Side-chain swaps in a minibinder against a bacterial nucleotidyl transferase domain protein

The target is a bacterial polymerase nucleotidyl transferase domain-containing protein: MGISSIEDIAAYLKNNKRFFYERFGVTRMGIFGSFVREDQTSSSDIDMVVEMEKNRKNIHSFLEMKRLLEKELARKIDMGFEHSLKPIVREKIKGKIFYV

The starting design is a 93-residue minibinder: MSEELKRKLGNLLIIIFMVFLTGSQEEAREYGRKHGISEEIINKALAIYDKGPYAESAENEANAIKEDVGKPEVLALSNEELFDIEEEVYPQQ

A model of the two together, with the target as the first chain:
Amino acid sequence: MGISSIEDIAAYLKNNKRFFYERFGVTRMGIFGSFVREDQTSSSDIDMVVEMEKNRKNIHSFLEMKRLLEKELARKIDMGFEHSLKPIVREKIKGKIFYV
Amino acid sequence: MSEELKRKLGNLLIIIFMVFLTGSQEEAREYGRKHGISEEIINKALAIYDKGPYAESAENEANAIKEDVGKPEVLALSNEELFDIEEEVYPQQ
Repeated sequence: MGISSIEDIAAYLKNNKRFFYERFGVTRMGIFGSFVREDQTSSSDIDMVVEMEKNRKNIHSFLEMKRLLEKELARKIDMGFEHSLKPIVREKIKGKIFYV
Repeated sequence: MSEELKRKLGNLLIIIFMVFLTGSQEEAREYGRKHGISEEIINKALAIYDKGPYAESAENEANAIKEDVGKPEVLALSNEELFDIEEEVYPQQ
């Protein structure tokens, strides 16, 4: 699948919202970084923030989701939780996260 | 690598992943103590977590652990190999 814009990423995530909830407990997905600024290149990583139900969180399930997204979107995914963003990063991207 | 190094690496990784997953240093400390991880290792992992200006992914946290340990055989590991080591030391329960 050719992913070149935030619209491409958003369409995929929106169409699969229920799957990510049922499979991984994902309750929220957001995109930030170069795709939101619209200065991405063909080699740009996709920066994502996610939320998951507490009782479904574990590192192996998190990495499985990341691997699936990398396969489906054909790009490296830099994925983390909103709470794990450091204060300086959180302030820098505040209001510039595109939530799906 | 030696079993001692593997266990140290796994201990650091499980603590840093726990705070990454939960957002709670307290929960990570409780987990470490319950599993017999020394306060030195717990404190080191949490300090590594706190140092990074951009620690928003599991790979960034794993890479920070590799760099802190600094041994050539650890630095040569891929992120996938690090995650496998953590699972070997701490199988999903």

The target's site has a helical face, where hydrophobic I59, F62 and L63 lie beside basic K66 and R67. It continues across a strand carrying D78 to F81 and into the stretch from H83 to V89. All structures and binding effects here come from computer prediction rather than measurement. Each candidate is made from, and compared with, the best design so far, and a swap is carried forward only where stated.

1. Binder F83, in helix 6, rests against target L63. What does F83W do? Result: Predicted binding is about the same. Tryptophan keeps L63 and reaches target K66, but contacts elsewhere are both gained and lost, and may cancel out.

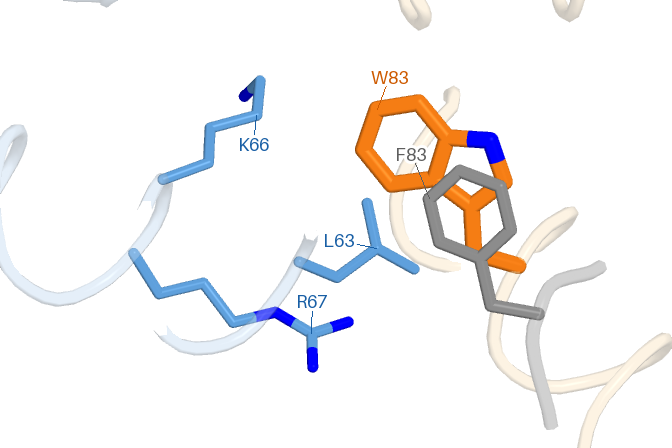
F83W beside target L63, K66 and R67, with the old side chain gray, the new one orange and target residues blue. In every panel, a dashed line is a polar contact in that particular model; some don't hold up in repeat predictions, and the text doesn't count them.

2. In helix 2, binder E27 forms a salt bridge with target K54. What happens when E27K reverses its charge? Result: The candidate is predicted to bind far worse, and it cannot be placed reliably on the target. Repulsion between the two lysines is a plausible cause.

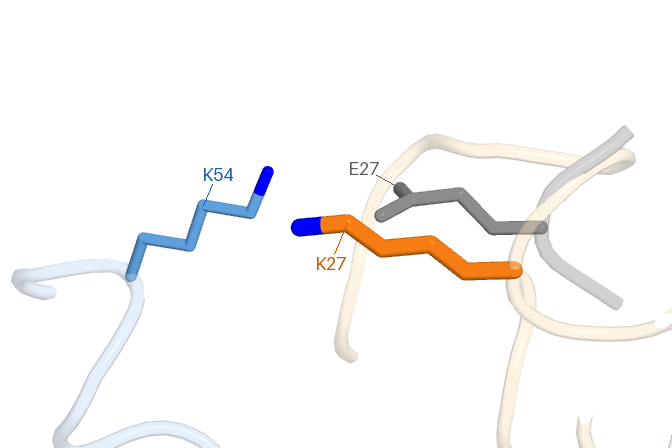
E27K near target K54, with the variant laid onto the earlier design's pose.

3. The backbone of binder G23, in a loop, hydrogen-bonds to target H83. How does G23S fare? Result: The swap is computed to be neutral. Serine also bonds to H83, so a small polar side chain seems to fit. Binder E27 loses its salt bridge here at no net cost, suggesting that E27K does more than remove that bridge.

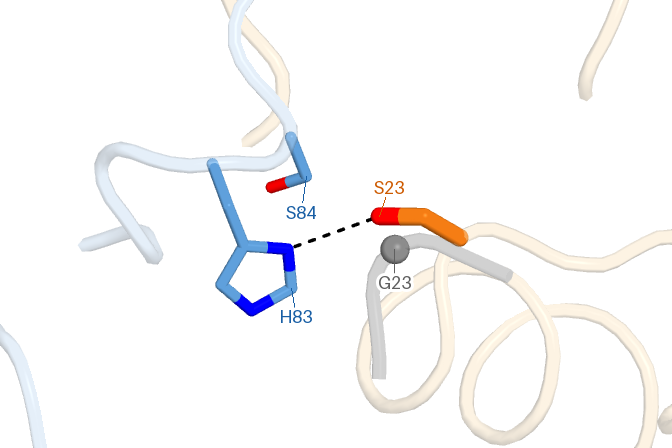
G23S with target H83 and S84.

4. Binder L21, in helix 1, lies against target N58, I59 and F81, while its backbone bonds to target K57 and H83. What is the effect of L21F? Result: It is expected to hurt. No dependable binding arrangement emerges, perhaps because the ring is hard to accommodate among this design's other side chains.

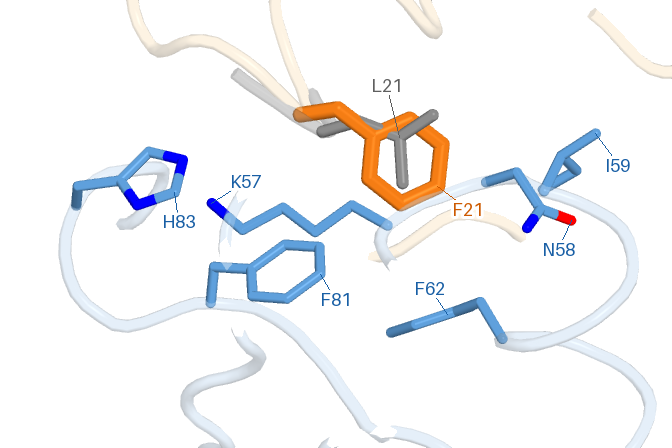
L21F among target K57, N58, I59, F62, F81 and H83.

5. Next door, binder F20 touches target I59, F62, G80, F81 and S84, with a backbone hydrogen bond to H83. What follows from F20Y? Result: The swap is computed to be unfavorable, and the binder's placement becomes uncertain. This largely nonpolar patch may offer neither room nor a partner for the added hydroxyl.

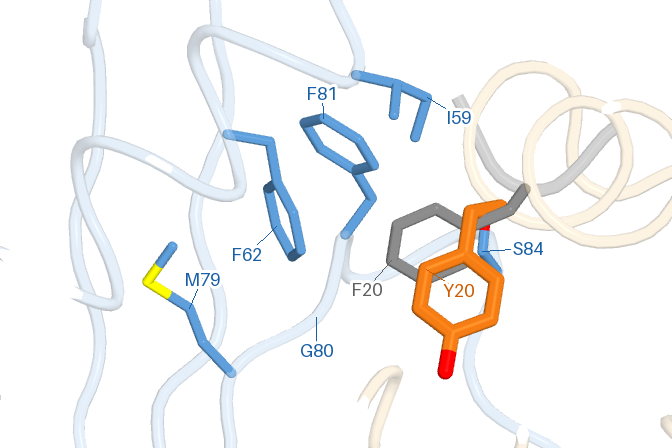
F20Y with target I59, F62, G80, F81 and S84.

6. Binder A58, in helix 4, meets target F62. How does the much larger side chain of A58W compare? Result: Little changes in predicted binding. Tryptophan touches target I59 instead, and new packing by binder Y54 and A55 may offset lost backbone bonds to target H83.

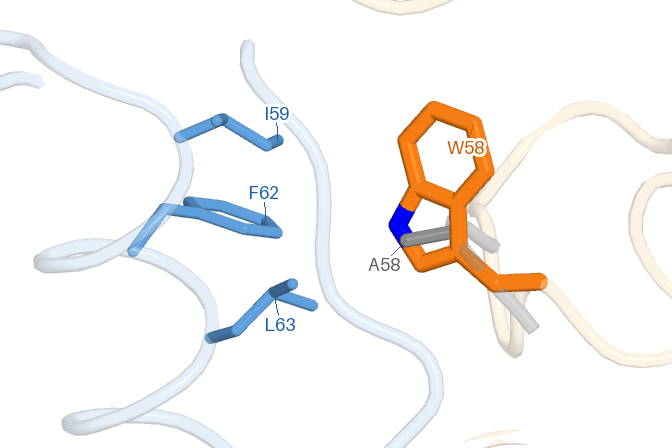
A58W near target I59, F62 and L63, with the old binder laid onto the new pose.

7. Binder S57, in a loop, only grazes target D78 and M79. What does S57L bring? Result: It is expected neither to help nor to hurt. The binder shifts, leaving leucine just brushing target I59. Binder Y54 gains hydrogen bonds to the backbone of target M48 and G80, while binder E59 loses its salt bridge to target K66, apparently an even trade.

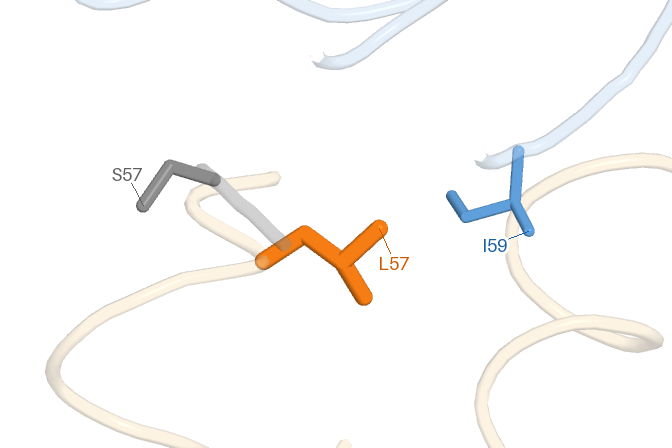
S57L near target I59, with the old binder laid onto the new pose.

8. In the same loop, binder Y54 leans on target V89. Where does Y54L leave the design? Result: It is predicted to bind worse, with no clear position on the target. Leucine is hydrophobic too, but may lack the reach or broad face of the ring.

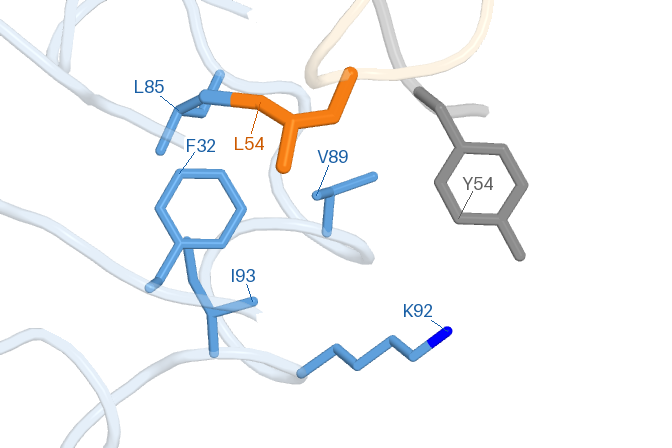
Y54L with target F32, L85, V89, K92 and I93.

9. Binder F20 occupies the patch around target I59, F62 and F81. What happens with F20M? Result: The swap is computed to be favorable and is carried forward. Methionine packs only against F62 and keeps the backbone bond to target H83, while binder I14 and F17 gain contacts with target I59 and L63, respectively. Taken with F20Y, this suggests that a slimmer, flexible side chain lets helix 1 settle more comfortably.

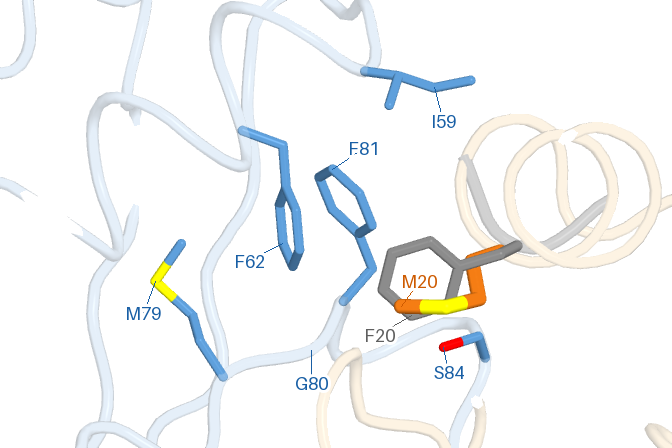
F20M among target I59, F62, G80, F81 and S84.

10. Binder G52, in the loop after helix 3, makes a backbone hydrogen bond to target K86. How does G52N compare? Result: The candidate is predicted to bind far better and becomes the best design so far. Asparagine makes the same bond, but nearby binder Y49, P53 and E56 gain packing against target K86, I88 and F32, respectively. The benefit may come from how the loop sits, since the residue's own contact does not explain it.

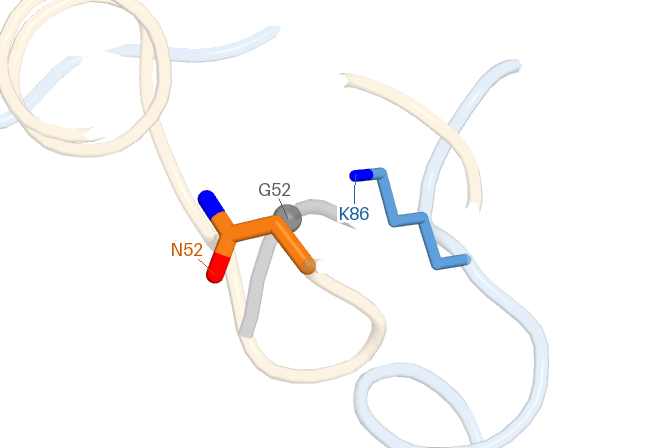
G52N beside target K86.

11. Binder S57 now sits against target D78 and M79. What does the extra methyl group of S57T do? Result: It is expected to hurt. Threonine keeps both contacts, although binder M20 loses its backbone bond to target H83. Leucine is tolerated in candidate 7, so the trouble may be branching next to the backbone, or the loop's closer fit in this design.

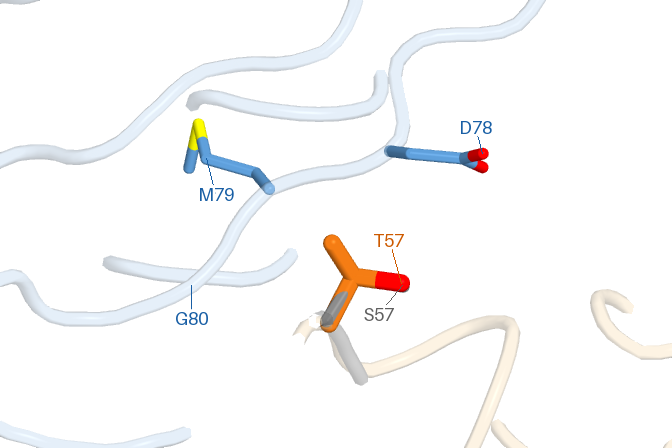
S57T with target D78, M79 and G80.

12. Binder N79, in helix 6, has no consistent contact with the target. What comes of N79Y? Result: The swap is computed to be unfavorable. Tyrosine finds no lasting partner either, and the losses elsewhere include the salt bridge from binder E80 to target R67. The effect is probably indirect.

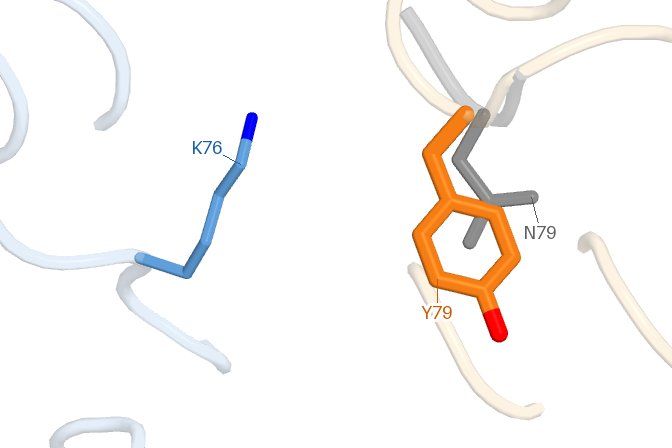
N79Y with target K76.

13. In helix 1, binder T22 makes only glancing contact with target H83. Does T22S matter? Result: Predicted binding is essentially unchanged. Serine touches H83 just as lightly, so the methyl group appears to contribute little.

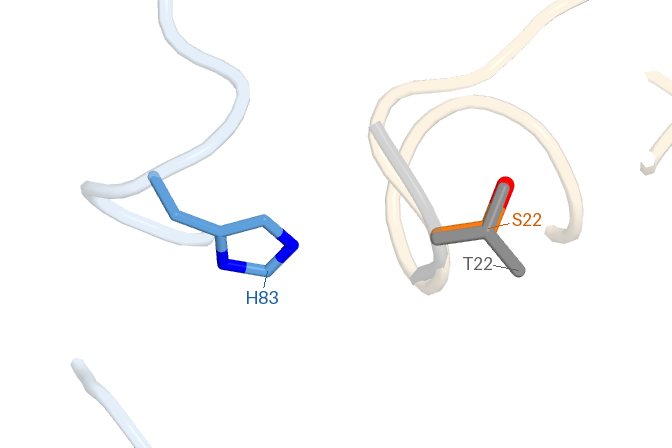
T22S beside target H83.

14. Binder E87, in helix 6, contacts target H60 and L63 and forms a salt bridge with R67. How does the charge reversal E87K fare? Result: It is computed to be roughly neutral. Lysine retains only the H60 contact, but new hydrogen bonds from binder E80 to target R67 and from binder E86 to target H60 may compensate.

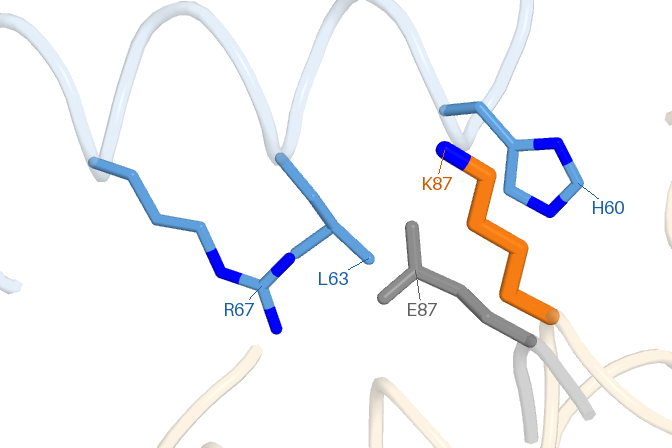
E87K with target H60, L63 and R67.

15. Binder E59, in helix 4, forms salt bridges with target K66 and K76, close to the target's acidic E70 and D78. What is the effect of E59P? Result: This candidate is predicted to bind far worse. Proline touches only K66 and makes neither bridge. Losing the charge probably matters, and proline's constrained backbone may also disturb the helix.

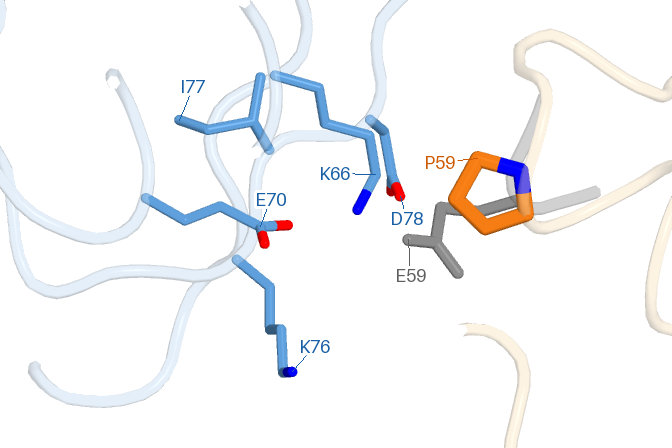
E59P among target K66, E70, K76, I77 and D78.

16. Binder loop residue E56 touches target F32 and V89, pairs with K92 and lies near the like charge of D47. What does E56F do? Result: It is expected to help, and it joins F20M and G52N in the best design so far. The ring contacts target F32, D47, D78, L85 and V89. Broader packing and relief from charge repulsion seem to outweigh the lost salt bridge.

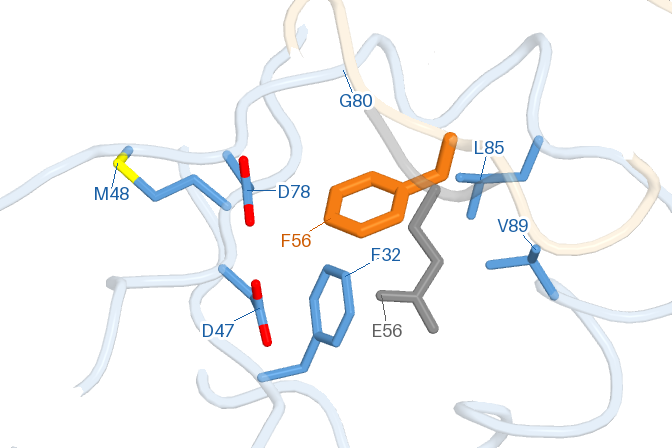
E56F with target F32, D47, D78, L85 and V89.

17. Binder E59 still bridges target K66 and K76. What happens when E59D shortens it? Result: The candidate is predicted to bind about as well. Aspartate keeps the K66 bridge and touches K76 without bridging to it. Set beside E59P, this suggests that either acid can serve here.

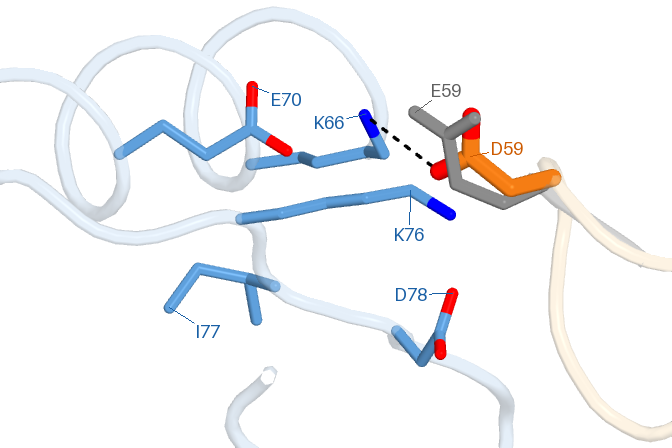
E59D among target K66, E70, K76, I77 and D78.

18. Binder F83 now spans target L63 and K66. How does F83L compare? Result: The swap is computed to be unfavorable. Leucine holds L63 but loses K66. Since tryptophan reaches both and is tolerated in candidate 1, the position seems to need the span of an aromatic ring.

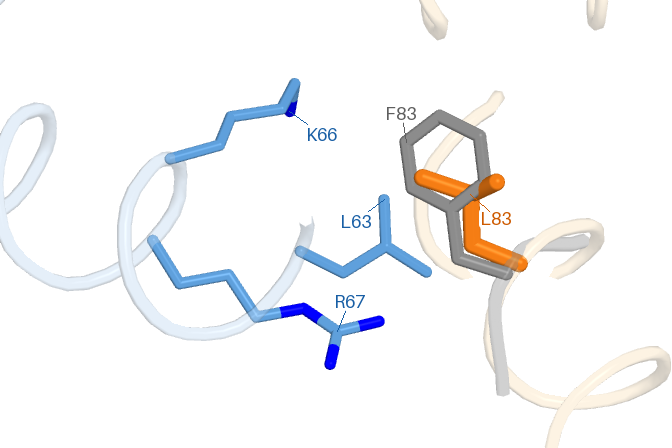
F83L beside target L63, K66 and R67.

19. Binder L21 touches target K57, N58, I59 and F81. What does L21F do with M20, N52 and F56 in place? Result: This time it is expected to make little difference. Phenylalanine keeps the backbone bonds to target K57 and H83 and packs against N58, I59, F62 and F81. The neighboring methionine may leave room that candidate 4 lacks, though no variant separates its role from those of the other two swaps.

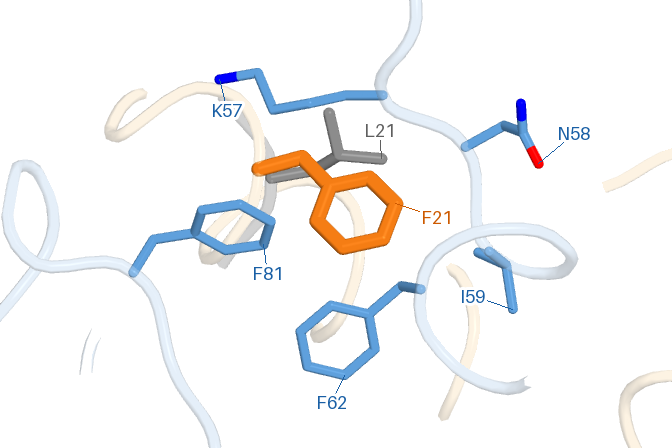
L21F with target K57, N58, I59, F62 and F81.

The best design overall carries F20M, G52N and E56F, and is predicted to bind far better than the start, with a confidently modelled interface: MSEELKRKLGNLLIIIFMVMLTGSQEEAREYGRKHGISEEIINKALAIYDKNPYAFSAENEANAIKEDVGKPEVLALSNEELFDIEEEVYPQQ

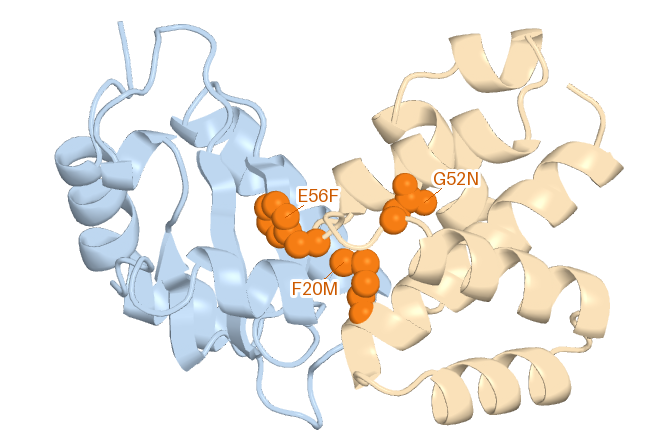
The whole final complex, with the target pale blue, the binder pale orange and the side chains that differ from the start as orange spheres.

What does this target want from a binder? Around target I59, L63 and F81, the predictions favor a hydrophobic face on helix 1, formed by binder F17 and L21 with a flexible methionine at position 20. In the binder loop that runs past target F32 and L85 to V89, they favor asparagine over glycine at 52, tyrosine over leucine at 54, phenylalanine over glutamate at 56 and serine over threonine at 57. Facing the target's basic K66, R67 and K76, they favor an acid at binder 59 and an aromatic ring at 83, with binder E80, D84 and E87 supplying further modelled salt bridges.

The predictions argue most strongly against lysine at binder 27 and proline at 59, and also against tyrosine at 20 or 79 and leucine at 83. Extra bulk at binder 21, 57 or 58 brings no predicted gain, and the two outcomes for L21F show that a swap has to be judged in the design that carries it.